Side-chain replacements in a minibinder against a nitroreductase

The target is a nitroreductase from Gammaproteobacteria.

Target sequence: MNVFTALETRRSIRQYTSNNPIPQAHFDALINAVRVSPTSFNIQHWRIVRVLDSALRHQLQEAAWGQEQITGAQELLILCGDIDAWQKNPERYWRNLETDKQNYIVNMLKDFYSSKSQLQRDEAIRSCAIAAQSLMLAAKALGYDSNPMIGFDADDVGKIINLPNQHVVTMMITLGKANEAAGVRGGDIPLNELLVMNTFS

Starting binder sequence: SREEAFERLLRLAEEGKATLEKVEEVVEENLTESEKRVGISLVKAIKVRHGANSIVPPEKMRKFIKMVEQGPPSY

In silico complex, binder last:
């Protein structure tokens, strides 16, 4: 499937077939789609919780308006951002570079991020959002369907998964095969609102 | 009315009488179809997590009502 077809045909699917497991080889390919996603300074803020335990899924379902895809999906992923990843041995994000270039980039990274708490959080969330779309497109290309979710109590989810300090729950993603088609697309904003030439007037 | 339904749910919880069966009855009788769907789904989730005989306490009932009234944000 080419990328434009995956973009055009990916829909939020909230009901899944019960007997369509995702093979480990396909799951590995989905994780690789996250791994190759762009992230500022290669920091890779993403921490993905794969929820296999039925009791945990039911706890998460309660935290998410009782939404049935939480327990009905083949896979449930919770995308978390590590807000402090920028300072956790950042040399490792650039290990393939020679020492001089590695040191230069790490110093730039530290200068850019240091003492900027909003930026640290924004980049953790931004990195997860990019990876989420990569994951959902890769799922579509492999013949699966997905649902990105924000309909949950983030504090409750954090407690359920024992979220470490300085981490943020950014979204959940369910994966499986659609049992029902998505509804119609809602509508588009006008092109001249979406695409602004040069400056806002 | 739905406001009366929410007040009844809170009263049941404050009195220690908010059984899952009673909560479900109030939801089925007085809410819109979308609110019923959310309420029934939440009751089901509570039943699985906490047991069919559980009583919904006031703090949890306030959260239940907020979730039912708002519905889940979505993509």
């Amino acid at each position: 499937m080419n990328v434009f077809t995956a973009l055009e045909t990916r829909r939020s699917i909230r009901q899944y077939t019960s007997n369509n497991p995702i093979p480990q080889a396909h799951f590995d390919a989905l994780i690789n789609a996250v791994r190759v996603s762009p992230t500022s300074f290669n920091i890779q803020h993403w921490r993905i919780v794969r929820v296999l335990d039925s009791a945990l899924r039911h706890q998460l379902q309660e935290a998410a308006w009782g939404q049935e895809q939480i327990t009905g999906a083949q896979e449930l992923l919770i995308l978390c951002g590590d807000i402090d990843a920028w300072q956790k041995n950042p040399e490792r994000y650039w290990r393939n570079l020679e020492t001089d270039k590695q040191n230069y980039i790490v110093n730039m990274l530290k200068d850019f991020y240091s003492s900027k708490s909003q930026l640290q959080r924004d980049e953790a969330i931004r990195s997860c959002a990019i990876a989420a779309q990569s994951l959902m497109l890769a799922a579509k290309a492999l013949g699966y369907d997905s649902n990105p979710m924000i309909g949950f109590d983030a504090d409750d989810v954090g407690k359920i998964i024992n979220l470490p300090n300085q981490h943020v729950v950014t979204m959940m993603i369910t994966l499986g095969k659609a049992n029902e088609a998505a509804g119609v697309r809602g509508g588009d904003i006008p092109l001249n609102e979406l695409l602004v030439m040069n400056t806002f007037s | 009315s739905r406001e009366e339904a929410f007040e009844r749910l809170l009263r049941l919880a404050e009195e220690g009488k908010a059984t899952l069966e009673k909560v479900e009855e109030v939801v089925e009788e007085n809410l819109t179809e979308s609110e019923k769907r959310v309420g029934i789904s939440l009751v089901k989730a509570i039943k699985v997590r906490h047991g069919a005989n559980s009583i919904v306490p006031p703090e949890k009932m306030r959260k239940f009502i907020k979730m039912v009234e708002q519905g889940p944000p979505s993509y």

All structures and binding effects here are model predictions, not experimental findings.

Round 1 changes the binder's Arg49 to Lys. This helix 3 arginine lies against target Gln59 and forms a salt bridge with target Glu62. Claim: the variant binds better than the starting design, our first incumbent. Agree or disagree?

Prediction: Disagree; it binds worse. The model cannot place it reliably on the target. Lysine keeps the charge, so arginine's longer reach and broader hydrogen-bonding group probably matter.

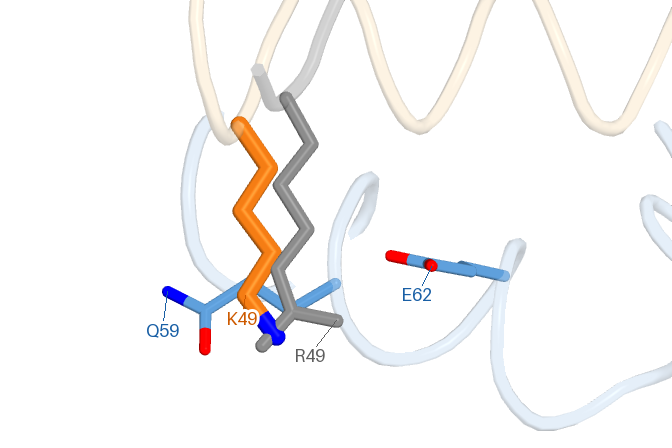
Binder Arg49 to Lys beside target Gln59 and Glu62, with the old side chain gray, the new one orange and target residues blue. Only one of the repeated predictions is pictured each time, with dashes for its possible hydrogen bonds; the description keeps to bonds found in a majority of the models.

Round 2 changes Pro72 to Ala in the binder's tail loop, where proline touches target Trp65 and Gln67. Is binding up, down or flat?

Prediction: Flat, so the incumbent stays. Alanine keeps both contacts, although binder Pro73 loses target Ile150. A small side chain seems sufficient here.

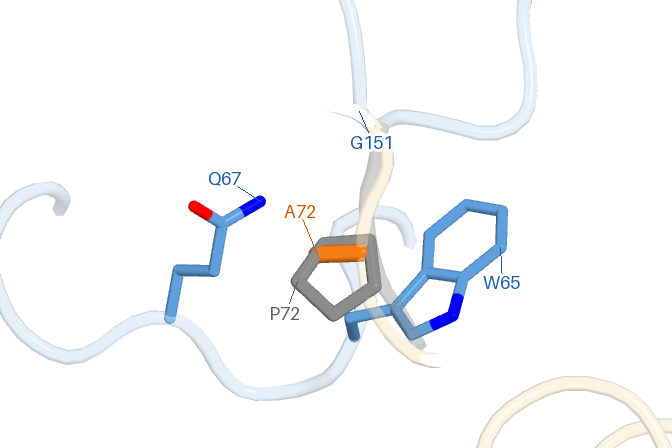
Pro72 to Ala, with target Trp65, Gln67 and Gly151.

Round 3 changes the binder's Lys22 to Glu in helix 2, and Ser34 to Phe and Val48 to Ala in helix 3. Only Val48 has a steady target contact, with His58. Is the variant worth synthesizing for tighter binding?

Prediction: No, it probably binds worse. Its position on the target is uncertain. Alanine may leave His58 less covered, but any of the three replacements could be responsible.

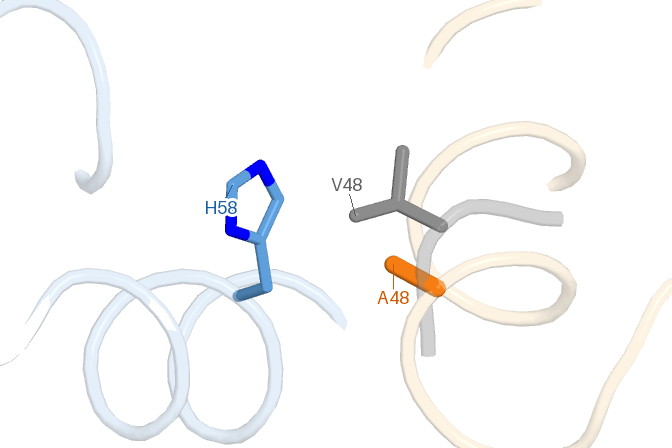
Val48 to Ala, with target His58.

Round 4 changes Leu42 to Met in binder helix 3, where leucine rests against target Trp65. Claim: this variant binds better than the incumbent. Agree or disagree?

Prediction: Agree, it binds better and becomes the incumbent. Methionine keeps the Trp65 contact, while binder Gly71 loses its backbone hydrogen bond to that residue. The flexible, sulfur-containing chain may fit the indole ring more closely.

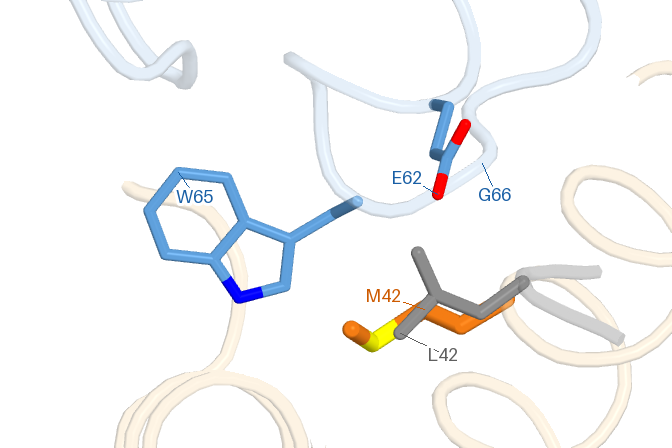
Leu42 to Met, with target Glu62, Trp65 and Gly66.

Round 5 changes Phe64 to Met in binder helix 4, a position without steady target contact. Does binding go up, go down or stay flat?

Prediction: Down, and the replacement is dropped. No dependable bound arrangement emerges, and the contacts do not explain the loss.

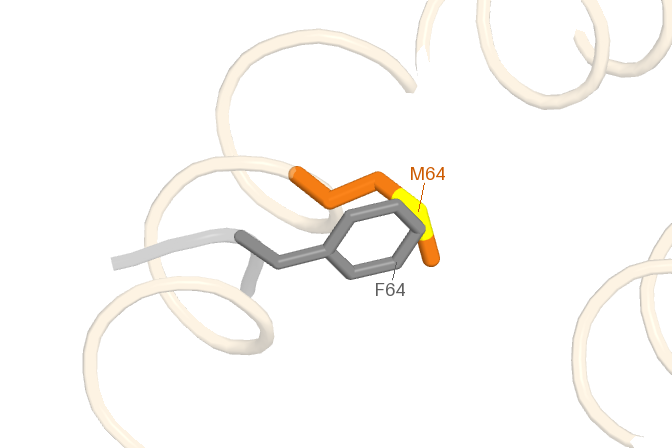
Phe64 to Met, with no target residue close enough to draw.

Round 6 changes the binder's Lys44 to His, Val48 to Leu and Pro73 to Leu. Lys44 forms a salt bridge with target Glu68, Val48 meets target His58, and Pro73 touches target Trp65, Ile150 and Gly151. Is this worth making for tighter binding?

Prediction: No, it probably binds far worse. The model finds no trustworthy placement. Losing a charge pair, crowding His58 or loosening the tail could each contribute.

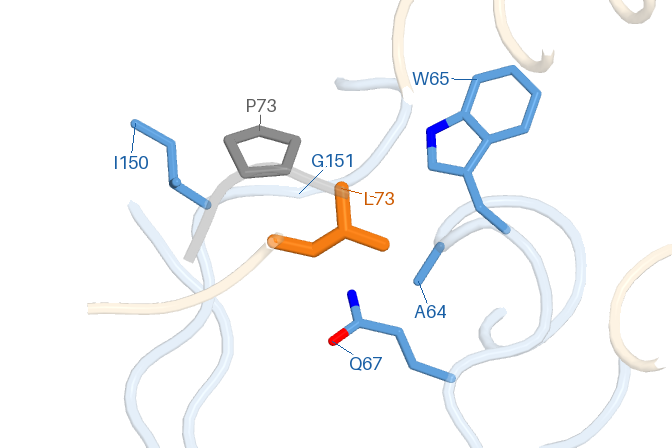
Pro73 to Leu, with target Ala64, Trp65, Gln67, Ile150 and Gly151.

Round 7 changes the binder's Pro72 to Phe, at the tail's contact with target Trp65 and Gln67. Claim: this variant outperforms the incumbent. Agree or disagree?

Prediction: Disagree; it binds far worse. The complex cannot be modelled with confidence. Since alanine is tolerated, the likely problem is phenylalanine's bulk rather than the loss of proline.

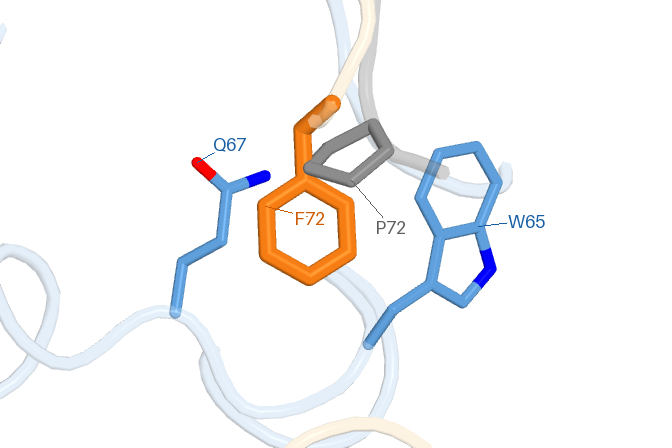
Pro72 to Phe, with target Trp65 and Gln67.

Round 8 changes Val38 to Gln in binder helix 3, where valine leans on target Trp65. Up, down or flat?

Prediction: Up by a large margin, giving a new incumbent. Glutamine hydrogen-bonds to the Trp65 backbone, which valine's side chain cannot do, and this plausibly drives the gain. Binder Arg49 adds a salt bridge to target Asp156 and contact with target Ile160. Binder Lys63 gains Trp65 but loses its Asp156 bridge and its packing against target Asp153, while binder Met67 loses its backbone hydrogen bond to Trp65.

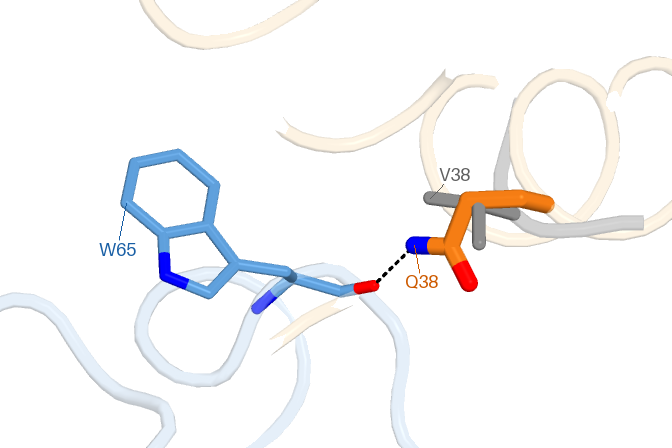
Val38 to Gln, with target Trp65.

Round 9 changes Glu69 to Lys in binder helix 4, where glutamate has no lasting target contact. Would this be worth synthesizing for tighter binding?

Prediction: Probably not; binding looks unchanged, and the incumbent stays. Lysine finds no steady partner either, which likely explains why reversing the charge matters little.

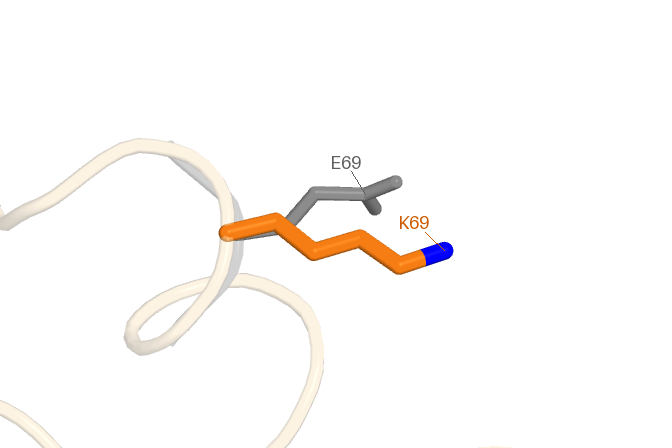
Glu69 to Lys, with no target residue near enough to show.

Round 10 changes the binder's Ala45 to Met, Val48 to His and Arg49 to His. Ala45 sits against target Gln61 and Glu62, and Val48 against target His58. Arg49 touches target Gln59 and Ile160 and bridges to Glu62 and Asp156. Claim: the variant binds better than the incumbent. Agree or disagree?

Prediction: Disagree; it binds far worse. Its docking is unresolved. Short, mostly neutral histidine is unlikely to sustain arginine's two salt bridges, and methionine may crowd position 45, but the effects cannot be separated.

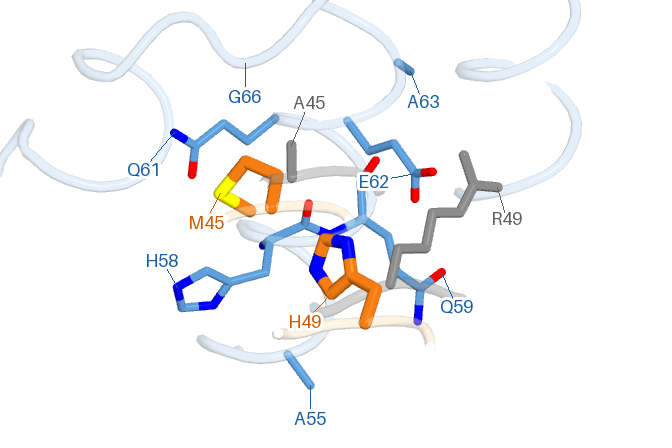
Arg49 to His and Ala45 to Met, with target residues including His58, Gln59, Gln61 and Glu62.

Round 11 changes the binder's Gln38 to Met, Met42 to Phe and Ala45 to Lys. Gln38 hydrogen-bonds to the backbone of target Trp65, Met42 touches that same residue, and Ala45 meets target Gln61 and Glu62. Is binding up, down or flat?

Prediction: Far down. No reliable complex is found. Methionine cannot reproduce the amide's hydrogen bond, and the two larger side chains may not fit, though none can be blamed alone.

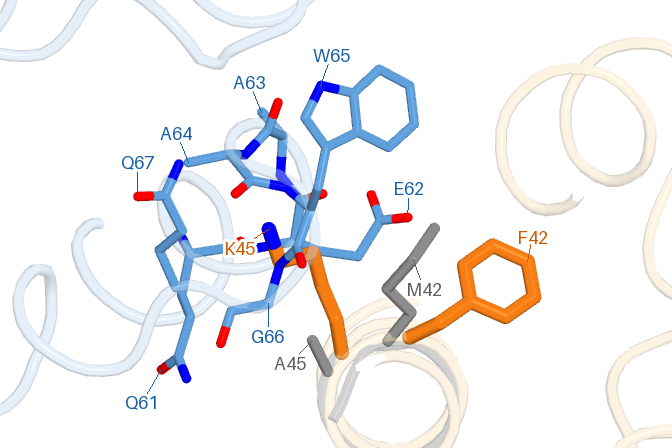
Ala45 to Lys and Met42 to Phe, laid onto the incumbent's pose, with target Gln61 through Gln67.

Round 12 changes the binder's Met42 to Val, at its contact with target Trp65. If the goal is tighter binding, is it worth making?

Prediction: No, it probably binds far worse. The binder's placement becomes uncertain. Valine is shorter than both methionine and leucine and less suited to a helix, so it may fail to reach the ring.

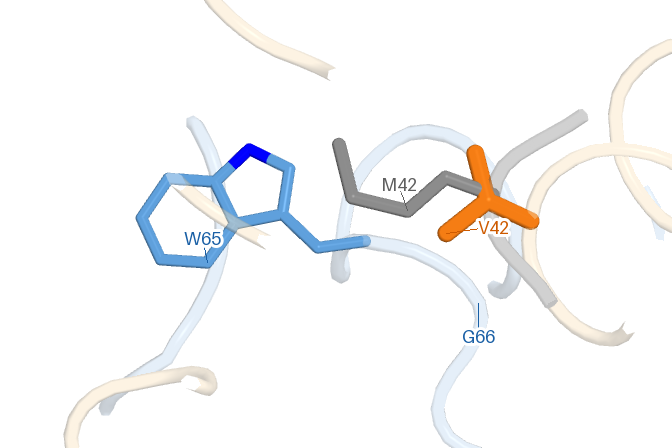
Met42 to Val, with target Trp65 and Gly66.

Round 13 changes Met67 to Ser in binder helix 4, where methionine lies against target Trp65. Claim: this variant is a better binder than the incumbent. Agree or disagree?

Prediction: Disagree; it binds far worse. Serine still touches Trp65 but probably buries much less of it. Binder Ser41 loses its hydrogen bond to the backbone of target Gly66, and binder Arg49 no longer nestles against target Glu62. New contacts from binder Arg37 to target Glu68, including a salt bridge, and from binder Gln38 to Gly66 apparently do not compensate.

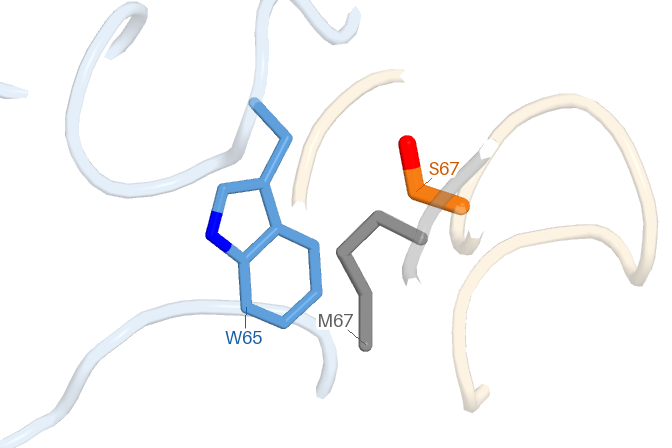
Met67 to Ser, with target Trp65.

Round 14 changes the binder's Ile46 to Tyr, His50 to Tyr and Phe64 to Met. In helix 3, Ile46 contacts target Glu62 and His50 only grazes it, while Phe64 has no steady target partner. Up, down or flat?

Prediction: Up, and all three enter the incumbent. Both tyrosines lie against Glu62, and Met64 brushes target Trp65. Binder Lys60 gains contact with Trp65, while binder Pro73 loses target Ile150. The rings may enclose Glu62 more fully, but neither is tested alone. Phe64 to Met by itself is unfavorable in round 5, so its effect may be outweighed here or depend on its surroundings.

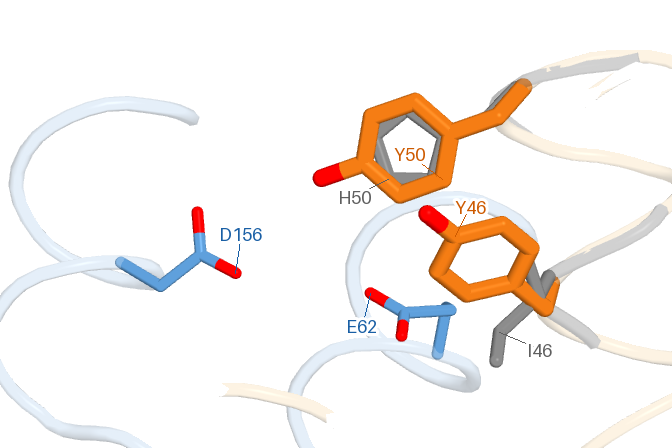
His50 to Tyr and Ile46 to Tyr, with target Glu62 and Asp156.

Round 15 changes Ala45 to Pro within binder helix 3, facing target Gln61 and Glu62. Is it worth synthesizing in pursuit of tighter binding?

Prediction: No, it probably binds far worse. The model settles on no convincing complex. Proline lacks a backbone NH and likely distorts the helix carrying much of the interface.

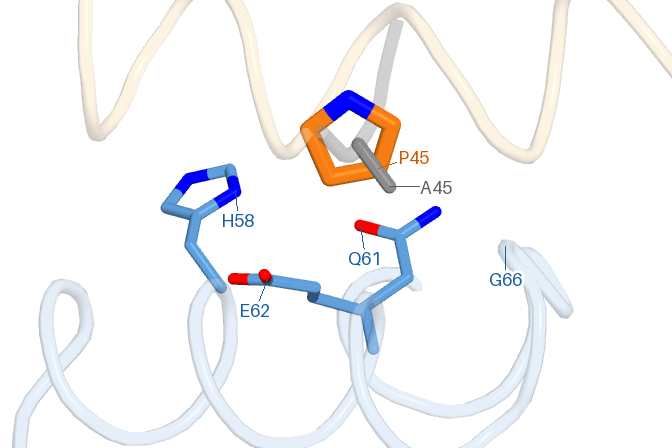
Ala45 to Pro, with target His58, Gln61, Glu62 and Gly66.

Round 16 changes the binder's Gln38 to Lys, Ser41 to Thr and Tyr46 to Lys. Gln38 and Ser41 hydrogen-bond to the backbone of target Trp65 and Gly66 respectively, and Tyr46 flanks target Glu62. Claim: this variant binds better than the incumbent. Agree or disagree?

Prediction: Disagree; it binds far worse. Its binding position is unclear. Both hydrogen bonds may be disturbed, and lysine may cover Glu62 less well despite its complementary charge; the individual effects are unknown.

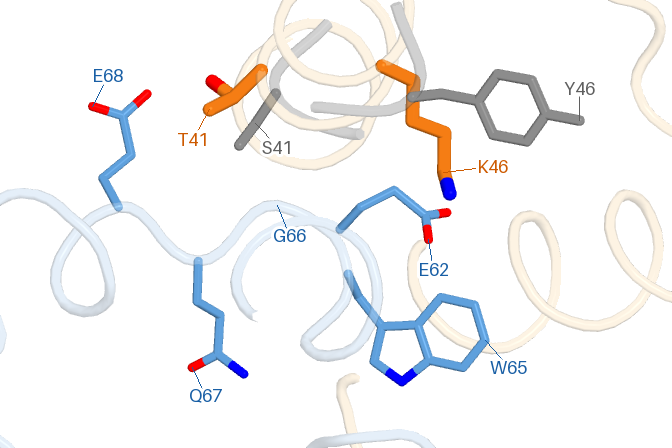
Tyr46 to Lys and Ser41 to Thr, laid onto the incumbent's pose, with target Glu62 and Trp65 through Glu68.

The best design overall comes from round 14 and carries Val38 to Gln, Leu42 to Met, Ile46 to Tyr, His50 to Tyr and Phe64 to Met. It is predicted to bind far better than the start, with a confidently modelled interface.

Final binder sequence: SREEAFERLLRLAEEGKATLEKVEEVVEENLTESEKRQGISMVKAYKVRYGANSIVPPEKMRKMIKMVEQGPPSY

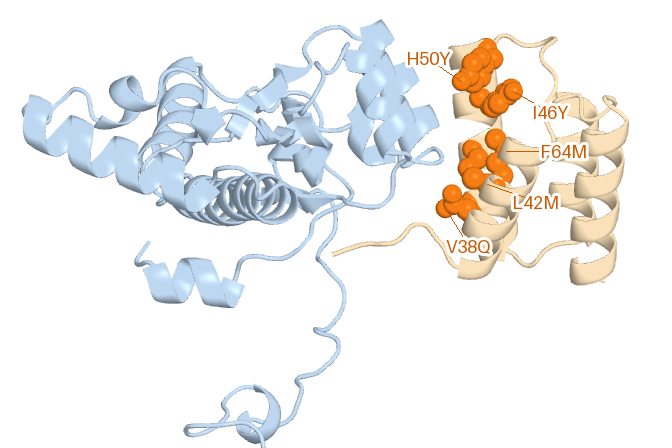
The whole final complex, with the target pale blue, the binder pale orange and side chains that differ from the start as orange spheres.

The predictions favor a binder that surrounds target Trp65 and Glu62. Around Trp65, they favor long, flexible, nonpolar methionines at binder positions 42 and 67, with Gln38 and Ser41 hydrogen-bonding to the target loop's backbone. Around Glu62, they favor Arg49, which also pairs with target Asp156, and a small, helix-friendly Ala45. Tyrosines at 46 and 50 are supported only as part of a combined change.

Binder Val48 covers target His58, and binder Lys60 and Lys63 pair with target Glu62 and Asp153. In the tail, binder Pro73, Ser74 and Tyr75 hydrogen-bond to target Gly151, Arg14 and Ser12, with Tyr75 also lying along target Pro148 to Ile150. These roles rest on modelled contacts rather than single replacements.

The predictions argue against short side chains at binder positions 42 and 67, lysine at 49, proline at 45 and a bulky ring at 72.